# Shaping a nanobody to a mixed surface on a Campylobacter metallophosphoesterase

This site asks a binder to satisfy opposite charges and greasy side chains within one small footprint. Its helices and loops put aspartate and glutamate close to lysine and arginine, with leucine, isoleucine and methionine among them. The target is a metallophosphoesterase family protein from an uncultured Campylobacter species, possibly a single domain of it, and the binder is a nanobody of 121 residues.

Target sequence: MKILHASDLHFDKAKFDQIWGLEFDVCCISGDLIDASQKGVSEQKAWVGRWLENFKGKIFVCSGNHDVDGSGDAAWMKMPNVYADGDIKAIEEIKFGCVPYMCTDILDFAECDVLLAHVPPAHTQTAVECGRDFGDKELYRALKHGLLKAKIILCGHVHDPLSRVDKIGNCKIYNSSLELNILEI

Starting nanobody: QVQLVESGGGLVQAGGSLRLSCAASGFTSSHYSVYWYRQAPGKEREWVAAIYGRRNATRYADSVKGRFTISRDNAKNTVYLQMNSLKPEDTAVYYCNVFAYNEGLRLEEYWGQGTQVTVSA

Co-folded model of the target and the binder:
């Protein structure tokens, strides 16, 4: 199965357009589809929302810190044709889960094979930038304690990580911040 | 503003029972995951049990399965660890631990001060 993994698109329309020209079985976007640090957030959501609505094929998205409102909600990403925050779906017997940016019930995803989670697990090179760990400590613990069966975490958030690939036990961690990557699984 | 206070520790004979409490205050949501950890002298802190989110799903370390039960009373904002069939190797300081989002939507970790459990042979 070919996965297009993207993250931290930050309303870069050219990157959204590039996705159309790539060949893959499933598209996975690990958050920050918009850029809340810039003006026109409503217009950004409208444009990205239409891009998502018109997407042909299988697409999973999770929210990042730019995609949520002040309460941590990213309902604008939910559409009939898009698997978004909280959704779990099997494609060719591979179970995908979309972890919300503000996740309080991580064990809902315990049986997933692939997780989209915007923030990388802490204590991985995918979470380290300039000597500082920006990772999610709860996700790390869930993986370390064997509470999640996931073999793959698709993440972003950290734009210049020490490494874009790492692992916790048998779980591979991929950070595709600011990139479009094809993963074969 | 978030505070976690453990209580219920003490000295007990092997085979006995204790009930630990973790009282939480200053949280803006009642749907936090709560963890119990323990640390014996000269050892690293180890995970014991957890109760997760809104669904109250529970998980246990293998060393305590069947002997320990974690539960939550949302009205009192308190999590309990019922410890039965205690063994000398359960002797440790027991810590309550929580992750919660702050006002800036950043995930933060909070620890209590711990409560001592001593199990005599």
């Amino acid at each position: 199965m070919k996965i297009l993994h993207a993250s931290d698109l930050h309303f870069d329309k050219a990157k959204f357009d590039q996705i159309w020209g790539l060949e893959f079985d499933v598209c996975c976007i690990s958050g920050d589809l918009i850029d809340a640090s810039q003006k026109g957030v409503s217009e950004q959501k409208a444009w990205v929302g239409r891009w998502l609505e018109n997407f042909k094929g299988k697409i999973f998205v999770c929210s990042g810190n730019h995609d949520v409102d002040g309460s941590g909600d990213a309902a604008w990403m939910k559409m009939p044709n898009v698997y978004a925050d909280g959704d779990i779906k099997a494609i060719e017997e591979i179970k995908f889960g979309c972890v919300p940016y503000m996740c309080t019930d991580i064990l809902d995803f315990a049986e997933c094979d692939v997780l989209l989670a915007h923030v990388p697990p802490a204590h991985t090179q995918t979470a380290v930038e300039c000597g500082r760990d920006f990772g999610d400590k709860e996700l790390y613990r869930a993986l370390k304690h064997g509470l999640l069966k996931a073999k793959i975490i698709l993440c972003g958030h950290v734009h210049d990580p020490l490494s874009r690939v790492d692992k916790i036990g048998n779980c591979k961690i991929y950070n595709s911040s600011l990139e479009l990557n094809i993963l074969e699984i | 503003q978030v505070q976690l206070v453990e209580s219920g520790g003490g000295l007990v004979q092997a085979g006995g029972s204790l009930r630990l409490s973790c009282a939480a205050s200053g949280f803006t949501s009642s749907h936090y995951s709560v963890y119990w950890y323990r640390q014996a002298p000269g050892k690293e802190r180890e995970w014991v049990a957890a109760i997760y989110g809104r669904r109250n799903a529970t998980r246990y370390a293998d060393s305590v399965k069947g002997r320990f039960t974690i539960s939550r009373d949302n009205a009192k904002n308190t999590v309990y660890l019922q410890m039965n069939s205690l063994k000398p190797e359960d002797t440790a300081v027991y810590y309550c631990n929580v992750f919660a989002y702050n006002e800036g939507l950043r995930l933060e970790e909070y620890w209590g001060q711990g409560t001592q459990v001593t199990v005599s042979a």

Every structure here is predicted, and every effect on binding is a computed judgment of the modelled interface, not a measurement. Residues are numbered sequentially along each chain, without an antibody numbering scheme.

At the outset, the binder's CDR2 lies against the target's Asp105 to Asp108, CDR3 reaches from the target's Met102 to Arg141, and framework Trp47 rests on the target's His145 and Leu147. Each mutant is made from, and compared with, the best design so far, which I call the template.

## Serine 33 to lysine, asparagine 97 to glutamate, phenylalanine 99 to histidine

With these three changes, the binder is predicted to bind far less strongly. In the template, Ser33 grazes the target's Thr104 and Glu138, Asn97 hydrogen-bonds to its Arg141, and Phe99 lies across its Lys137, Glu138 and Arg141. The new charges look complementary on paper, yet the mutant finds no reliable binding mode. Crowding or the cost of burying polar groups could be responsible, but no single change can be blamed.

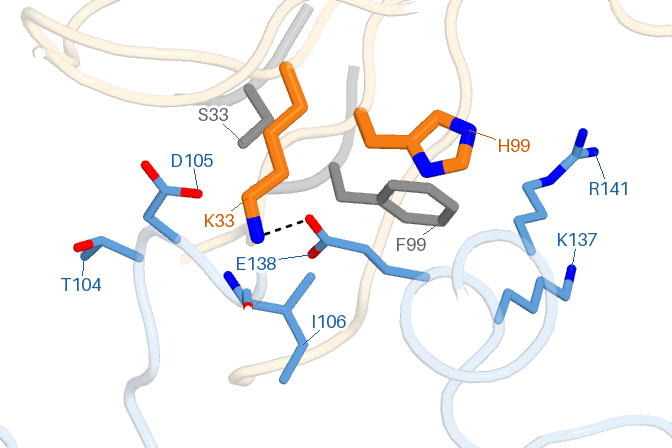
Serine 33 to lysine and phenylalanine 99 to histidine near the target's Thr104, Glu138 and Arg141, with old side chains gray, new ones orange and target residues blue. Here and below, any dashes link polar atoms that lie close in one sampled model; the description keeps to bonds found in a majority of the models.

## Tyrosine 52 to histidine

Histidine at 52 greatly destabilizes the predicted complex. The binder's Tyr52 sits in CDR2 against the target's Ile106, Leu107 and Leu147, and without it the nanobody cannot be placed with confidence. Since this is a lone change, I infer that a smaller, more polar ring is a poor partner for that hydrophobic patch.

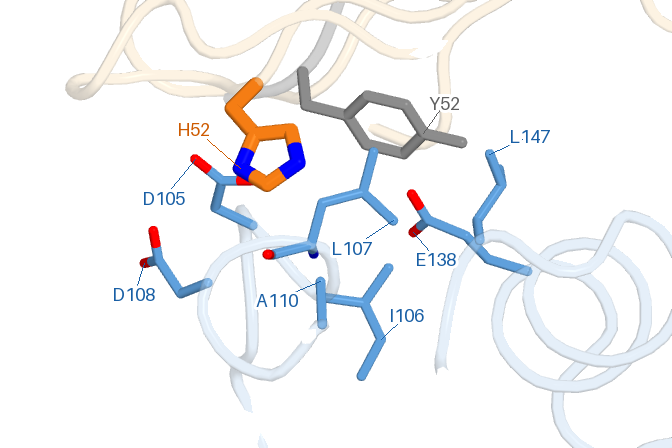
Tyrosine 52 to histidine beside the target's Ile106, Leu107 and Leu147.

## Leucine 105 to threonine, glutamate 109 to tyrosine

With this pair in CDR3, the target is engaged far worse in the model, and no dependable arrangement emerges. The binder's Leu105 touches the target's Gly70 and Met102 and makes a backbone hydrogen bond with its Tyr101, while Glu109 forms salt bridges with its Lys137 and Arg141. Tyrosine cannot replace that charge, a plausible cost, though the changes are not separated.

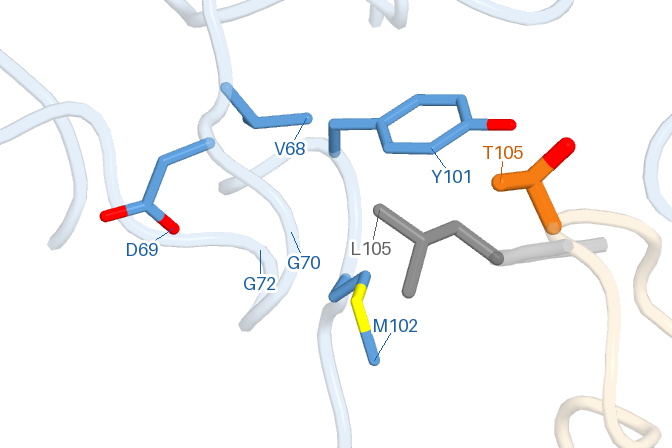
Leucine 105 to threonine, laid onto the template's pose near the target's Gly70, Tyr101 and Met102.

## Glycine 53 to methionine, phenylalanine 99 to tryptophan

Given these two larger residues, the binder is expected to bind much less strongly. Its Gly53 lies just off the target's Thr104 and Asp105, and its Phe99 already covers the helix bearing Lys137, Glu138 and Arg141. The mutant has no trustworthy pose, and either position may lack room for the added bulk.

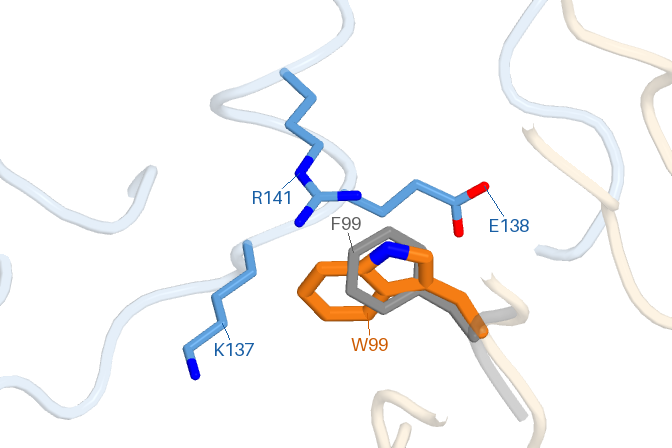
Phenylalanine 99 to tryptophan, laid onto the template's pose against the target's Lys137, Glu138 and Arg141.

## Arginine 54 to tyrosine

Tyrosine at 54 destabilizes the predicted complex. The binder's Arg54 holds the target's Asp105 through both a backbone hydrogen bond and a salt bridge, and tyrosine keeps only the former. In CDR1, Tyr35 also loses its packing against the target's Glu138. The arginine side chain therefore seems to contribute something beyond the backbone contact.

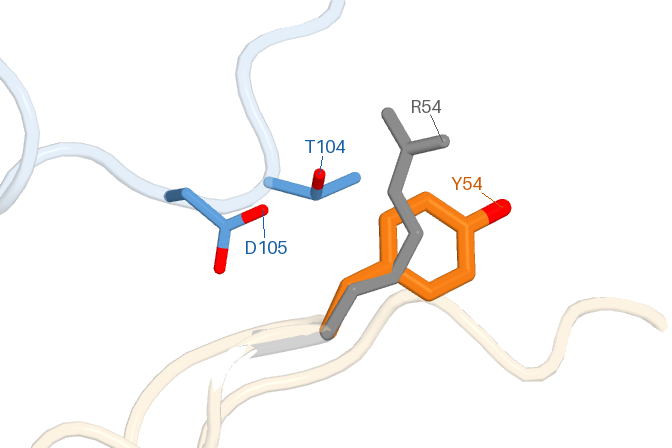
Arginine 54 to tyrosine beside the target's Thr104 and Asp105.

## Arginine 54 to lysine

With lysine at 54, modelled engagement is far worse than the template's, and no convincing complex forms. Positive charge near the target's Asp105 is evidently not sufficient. Arginine's flat guanidinium group may offer a geometry that lysine lacks, but the contacts do not explain why lysine fares worse than tyrosine.

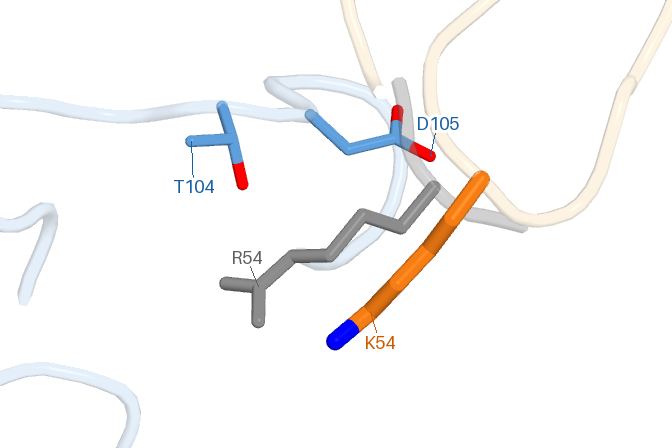
Arginine 54 to lysine beside the target's Thr104 and Asp105.

## Tyrosine 52 to phenylalanine, alanine 57 to glycine, glutamate 109 to aspartate

With these changes, the binder is predicted to bind more strongly, and this mutant becomes the template. Phe52 keeps the contacts with the target's Ile106, Leu107 and Leu147, so the hydroxyl appears dispensable. Gly57, like the alanine, only brushes the target's Leu107. The shorter Asp109 pairs with the target's Arg141 but here misses Lys137, and the binder's Tyr35 and Tyr37 lose their hydrogen bonds to Glu138 and Arg141, respectively. The contacts do not account for the gain, which belongs to the three changes together.

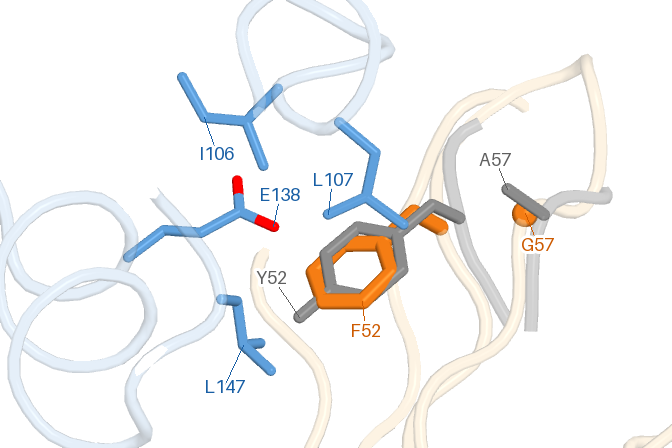
Tyrosine 52 to phenylalanine and alanine 57 to glycine, with the target's Ile106, Leu107, Glu138 and Leu147.

## Histidine 31 to aspartate

Aspartate at 31 stabilizes the predicted complex and is carried forward. Both old and new CDR1 side chains rest against the target's Thr104, but the binder's Tyr35 regains its hydrogen bond to the target's Glu138. The benefit may be indirect, perhaps a better seating of CDR1. In this new template, Asp109 also reaches the target's Lys137 as well as Arg141.

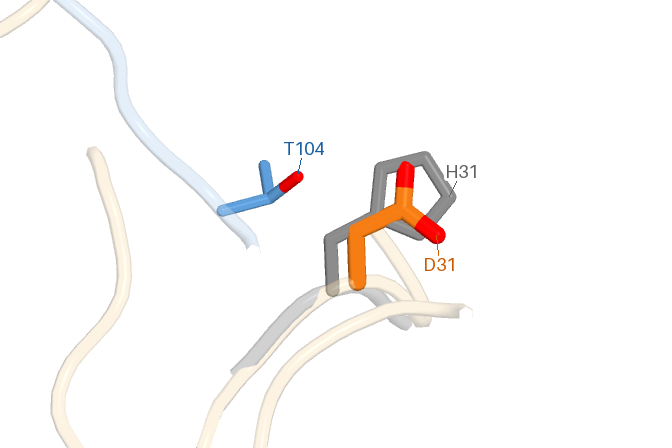
Histidine 31 to aspartate next to the target's Thr104.

## Tyrosine 101 to lysine, aspartate 109 to threonine

With these two changes in place, the model engages the target far worse. The binder's Tyr101 lies on the target's Met102 and hydrogen-bonds to the backbone of its Tyr101 and Cys103, whereas lysine makes no lasting contact. Thr109 gives up both salt bridges and only skims the target's Arg141. The binder's Leu105 backbone bond and Tyr35 packing go too. CDR3 loses two attachments at once, and their costs cannot be separated.

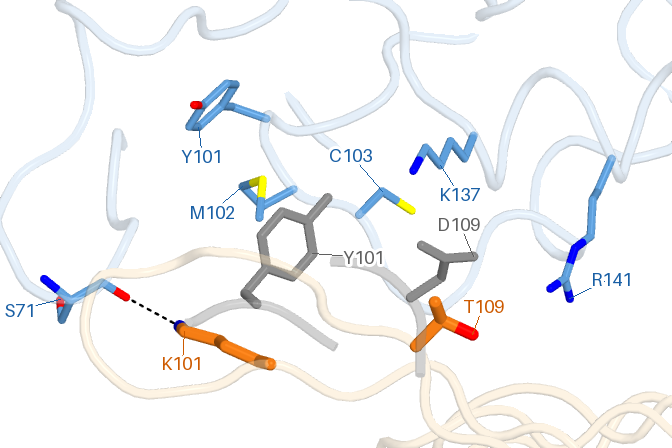
Tyrosine 101 to lysine and aspartate 109 to threonine, with the target's Met102, Cys103, Lys137 and Arg141.

## Tyrosine 35 to glycine, glycine 53 to leucine, leucine 107 to serine

Changed in these three places, the binder is expected to bind far less strongly, and its placement becomes uncertain. Glycine removes Tyr35's hydrogen bond and packing with the target's Glu138. Leucine may crowd the spot where Gly53 now bonds, backbone to backbone, with the target's Thr104. The binder's Leu107 has only glancing contact with the target's Asp136 and Glu138, so I suspect the other two changes, without proof.

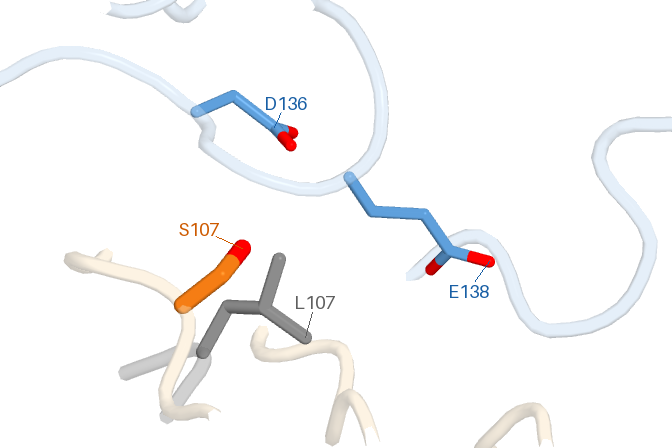
Leucine 107 to serine, laid onto the template's pose near the target's Asp136 and Glu138.

## Phenylalanine 99 to leucine, leucine 105 to glycine

This pair stabilizes the predicted complex and gives the next template. Leu99 covers the same target residues as phenylalanine, Lys137, Glu138 and Arg141, presumably along their aliphatic stems. Gly105 largely withdraws from the target's Tyr101 and Met102, and the binder's Tyr101 loses its bond to the backbone of the target's Tyr101.

Elsewhere, the binder's Phe52 gains contact with the target's Glu138, Tyr35 shifts its packing from Glu138 to Arg141, and Arg106 approaches the target's like-charged Arg132. Less bulk may let the nanobody settle differently, though neither change can claim the credit alone.

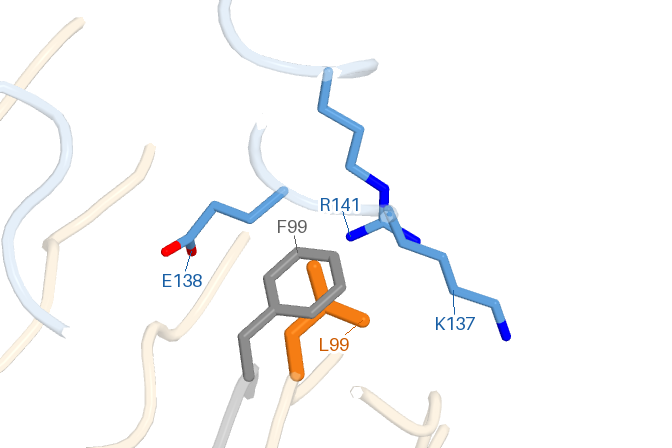
Phenylalanine 99 to leucine against the target's Lys137, Glu138 and Arg141.

## Glutamate 108 to tyrosine, aspartate 109 to tyrosine

With tyrosines at both positions, predicted engagement is far worse, and no credible pose remains. The binder's Glu108 only edges the target's Lys137, but Asp109 pairs with both Lys137 and Arg141. Replacing two carboxylates with bulky neutral rings probably leaves this basic patch without a suitable partner.

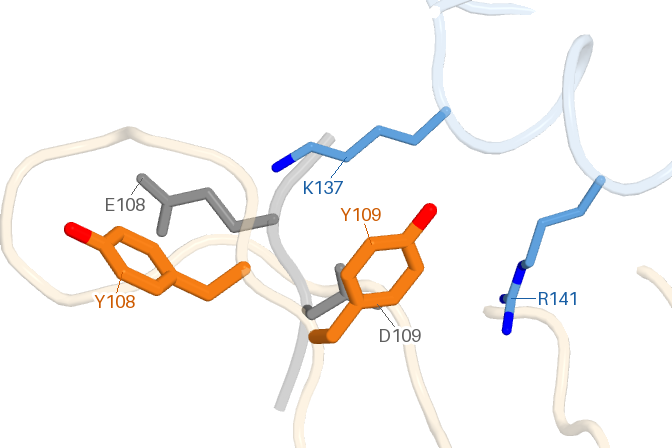
Glutamate 108 to tyrosine and aspartate 109 to tyrosine near the target's Lys137 and Arg141.

## Threonine 58 to leucine

With leucine at 58, the binder is predicted to bind about as strongly, so the template stays. Its Thr58 scarcely reaches the target's Leu107, and leucine makes no consistent contact, as suits a peripheral position. The backbone bond between the binder's Gly53 and the target's Thr104 disappears without evident cost.

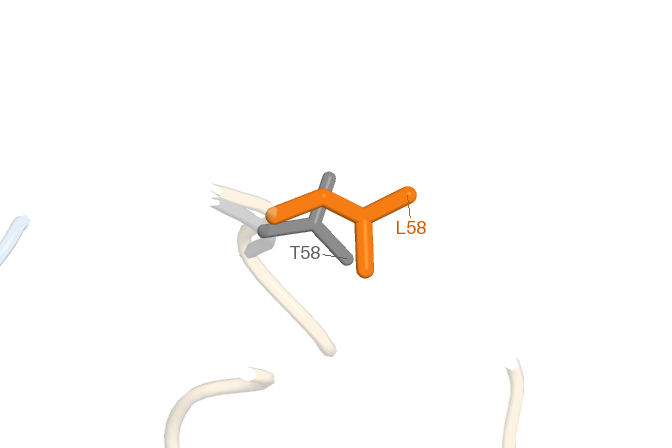
Threonine 58 to leucine, with no target residue close enough to be drawn.

## Glycine 105 to arginine

Arginine at 105 leaves the predicted stability essentially unchanged and is not kept. Where glycine hardly meets the target, arginine lies on its Tyr101 and Met102 and hydrogen-bonds to the backbone of its Asp69 and Gly70. The cost of ordering and desolvating a long side chain may cancel those additions.

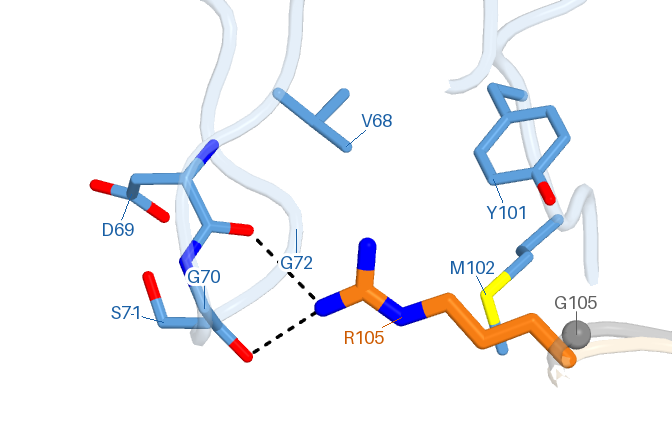
Glycine 105 to arginine beside the target's Asp69, Gly70, Tyr101 and Met102.

## Arginine 106 to isoleucine

With isoleucine at 106, the modelled target is engaged about as well as by the template, which is retained. The change removes the binder's positive charge near the target's Arg132 and adds no stable contact. That apparent repulsion is probably weak, perhaps screened by solvent.

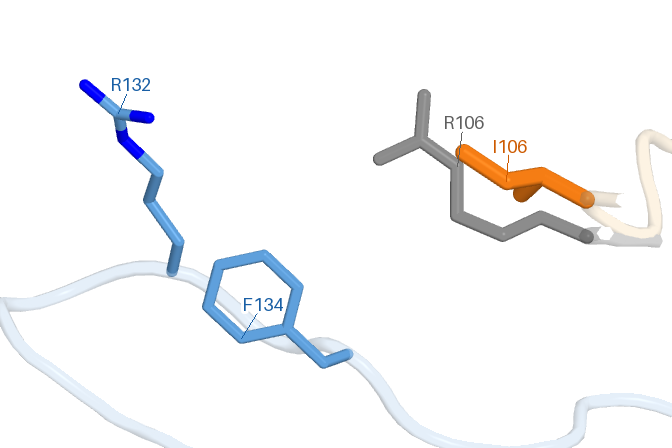
Arginine 106 to isoleucine near the target's Arg132 and Phe134.

## Aspartate 31 to histidine, leucine 99 to phenylalanine, glutamate in place of aspartate 109

Returned to these three starting residues, the binder is expected to bind less strongly. His31 has only a slight contact with the target's Thr104, while Phe99 and Glu109 keep the same partners as the residues they replace. The binder's Phe52 loses the target's Glu138, though Tyr35 gains packing there and Tyr37 picks up Arg141. Those extra contacts do not compensate. The result agrees with the earlier gain from Asp31, without isolating positions 99 or 109.

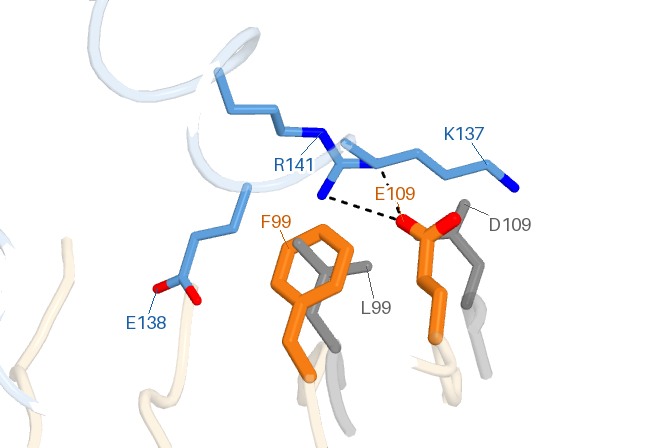
Leucine 99 to phenylalanine and aspartate 109 to glutamate, with the target's Lys137, Glu138 and Arg141.

## Phenylalanine 52 to methionine, glutamate 108 to tryptophan, aspartate 109 to valine

These changes severely destabilize the predicted complex. Met52 keeps the target's Leu107 and Glu138 but loses Ile106 and Leu147, suggesting that a flexible chain covers this patch less well than a ring. Neither Trp108 nor Val109 holds the target, so the salt bridges to Lys137 and Arg141 vanish. The binder's Gly53 and Tyr101 also lose their bonds to the target's backbone, spreading the damage over two loops.

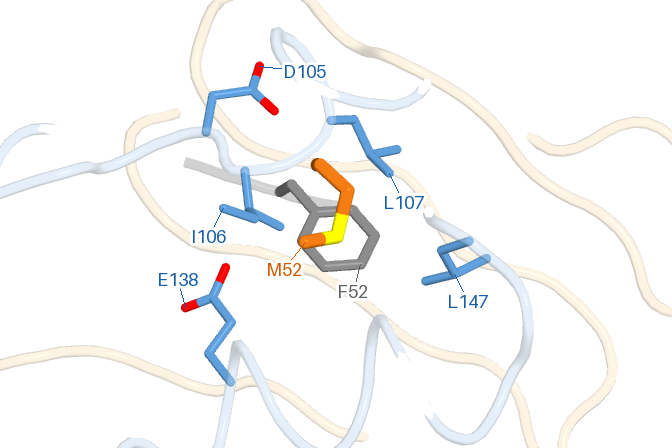
Phenylalanine 52 to methionine beside the target's Ile106, Leu107, Glu138 and Leu147.

## Glycine 53 to leucine, tyrosine 101 to arginine, leucine 107 to isoleucine

With this trio in place, computed engagement is far worse. The binder's Arg101 retains the target's Met102 and the bond to its Cys103 backbone, though not the packing on Cys103, and Ile107 touches the target's Glu138 as leucine does. CDR2 changes more: Leu53 loses the backbone bond to the target's Thr104, Arg54 and Arg55 lose theirs to Asp105, and Phe52 leaves Ile106. New contacts from the binder's Tyr37 and Arg54 do not make up for this. Displacement of CDR2 by leucine is plausible, but not isolated.

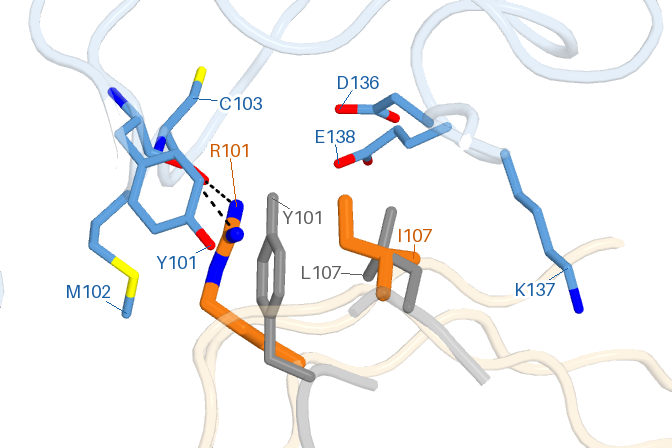
Tyrosine 101 to arginine and leucine 107 to isoleucine, with the target's Met102, Cys103 and Glu138.

## The resulting design and what this target wants

The best design is the template formed by phenylalanine 99 to leucine and leucine 105 to glycine, which also carries Asp31, Phe52, Gly57 and Asp109. Its interface is modelled with confidence, and it is predicted to bind far better than the starting nanobody.

Final nanobody: QVQLVESGGGLVQAGGSLRLSCAASGFTSSDYSVYWYRQAPGKEREWVAAIFGRRNGTRYADSVKGRFTISRDNAKNTVYLQMNSLKPEDTAVYYCNVLAYNEGGRLEDYWGQGTQVTVSA

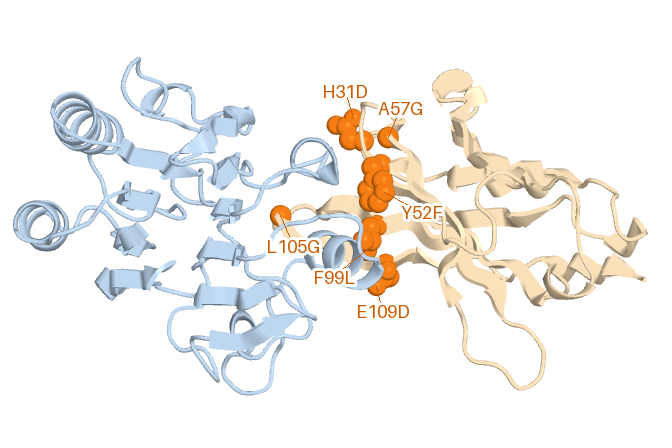
The whole final complex, with the target pale blue, the binder pale orange and side chains that differ from the start as orange spheres.

The predictions favor a nonpolar aromatic ring at binder position 52, joining Trp47 and Arg59 over the target's hydrophobic patch of Ile106, Leu107 and Leu147. Beside it they favor glycine at 53 and arginines at 54 and 55. Both arginines make backbone hydrogen bonds to the target's Asp105, and Arg55 pairs with Asp108, although Arg54's salt bridge is absent from the final model.

Facing the target's Lys137, Glu138 and Arg141, the favored binder has a moderate hydrophobe at 99, a carboxylate at 109, and hydrogen-bonding side chains at 33, 35 and 97. Aspartate is preferred to histidine at 31, and tyrosine at 101 holds the target's Met102 and Cys103. Positions 58, 105 and 106 tolerate some variation.

The predictions argue most directly against histidine at 52 and lysine or tyrosine at 54. They also discourage bulk at 53 and loss of the acid at 109, since every such mutant fares far worse, though always with other changes present. Throughout, they favor keeping the hydrophobic, backbone and charged contacts in register over simply adding more.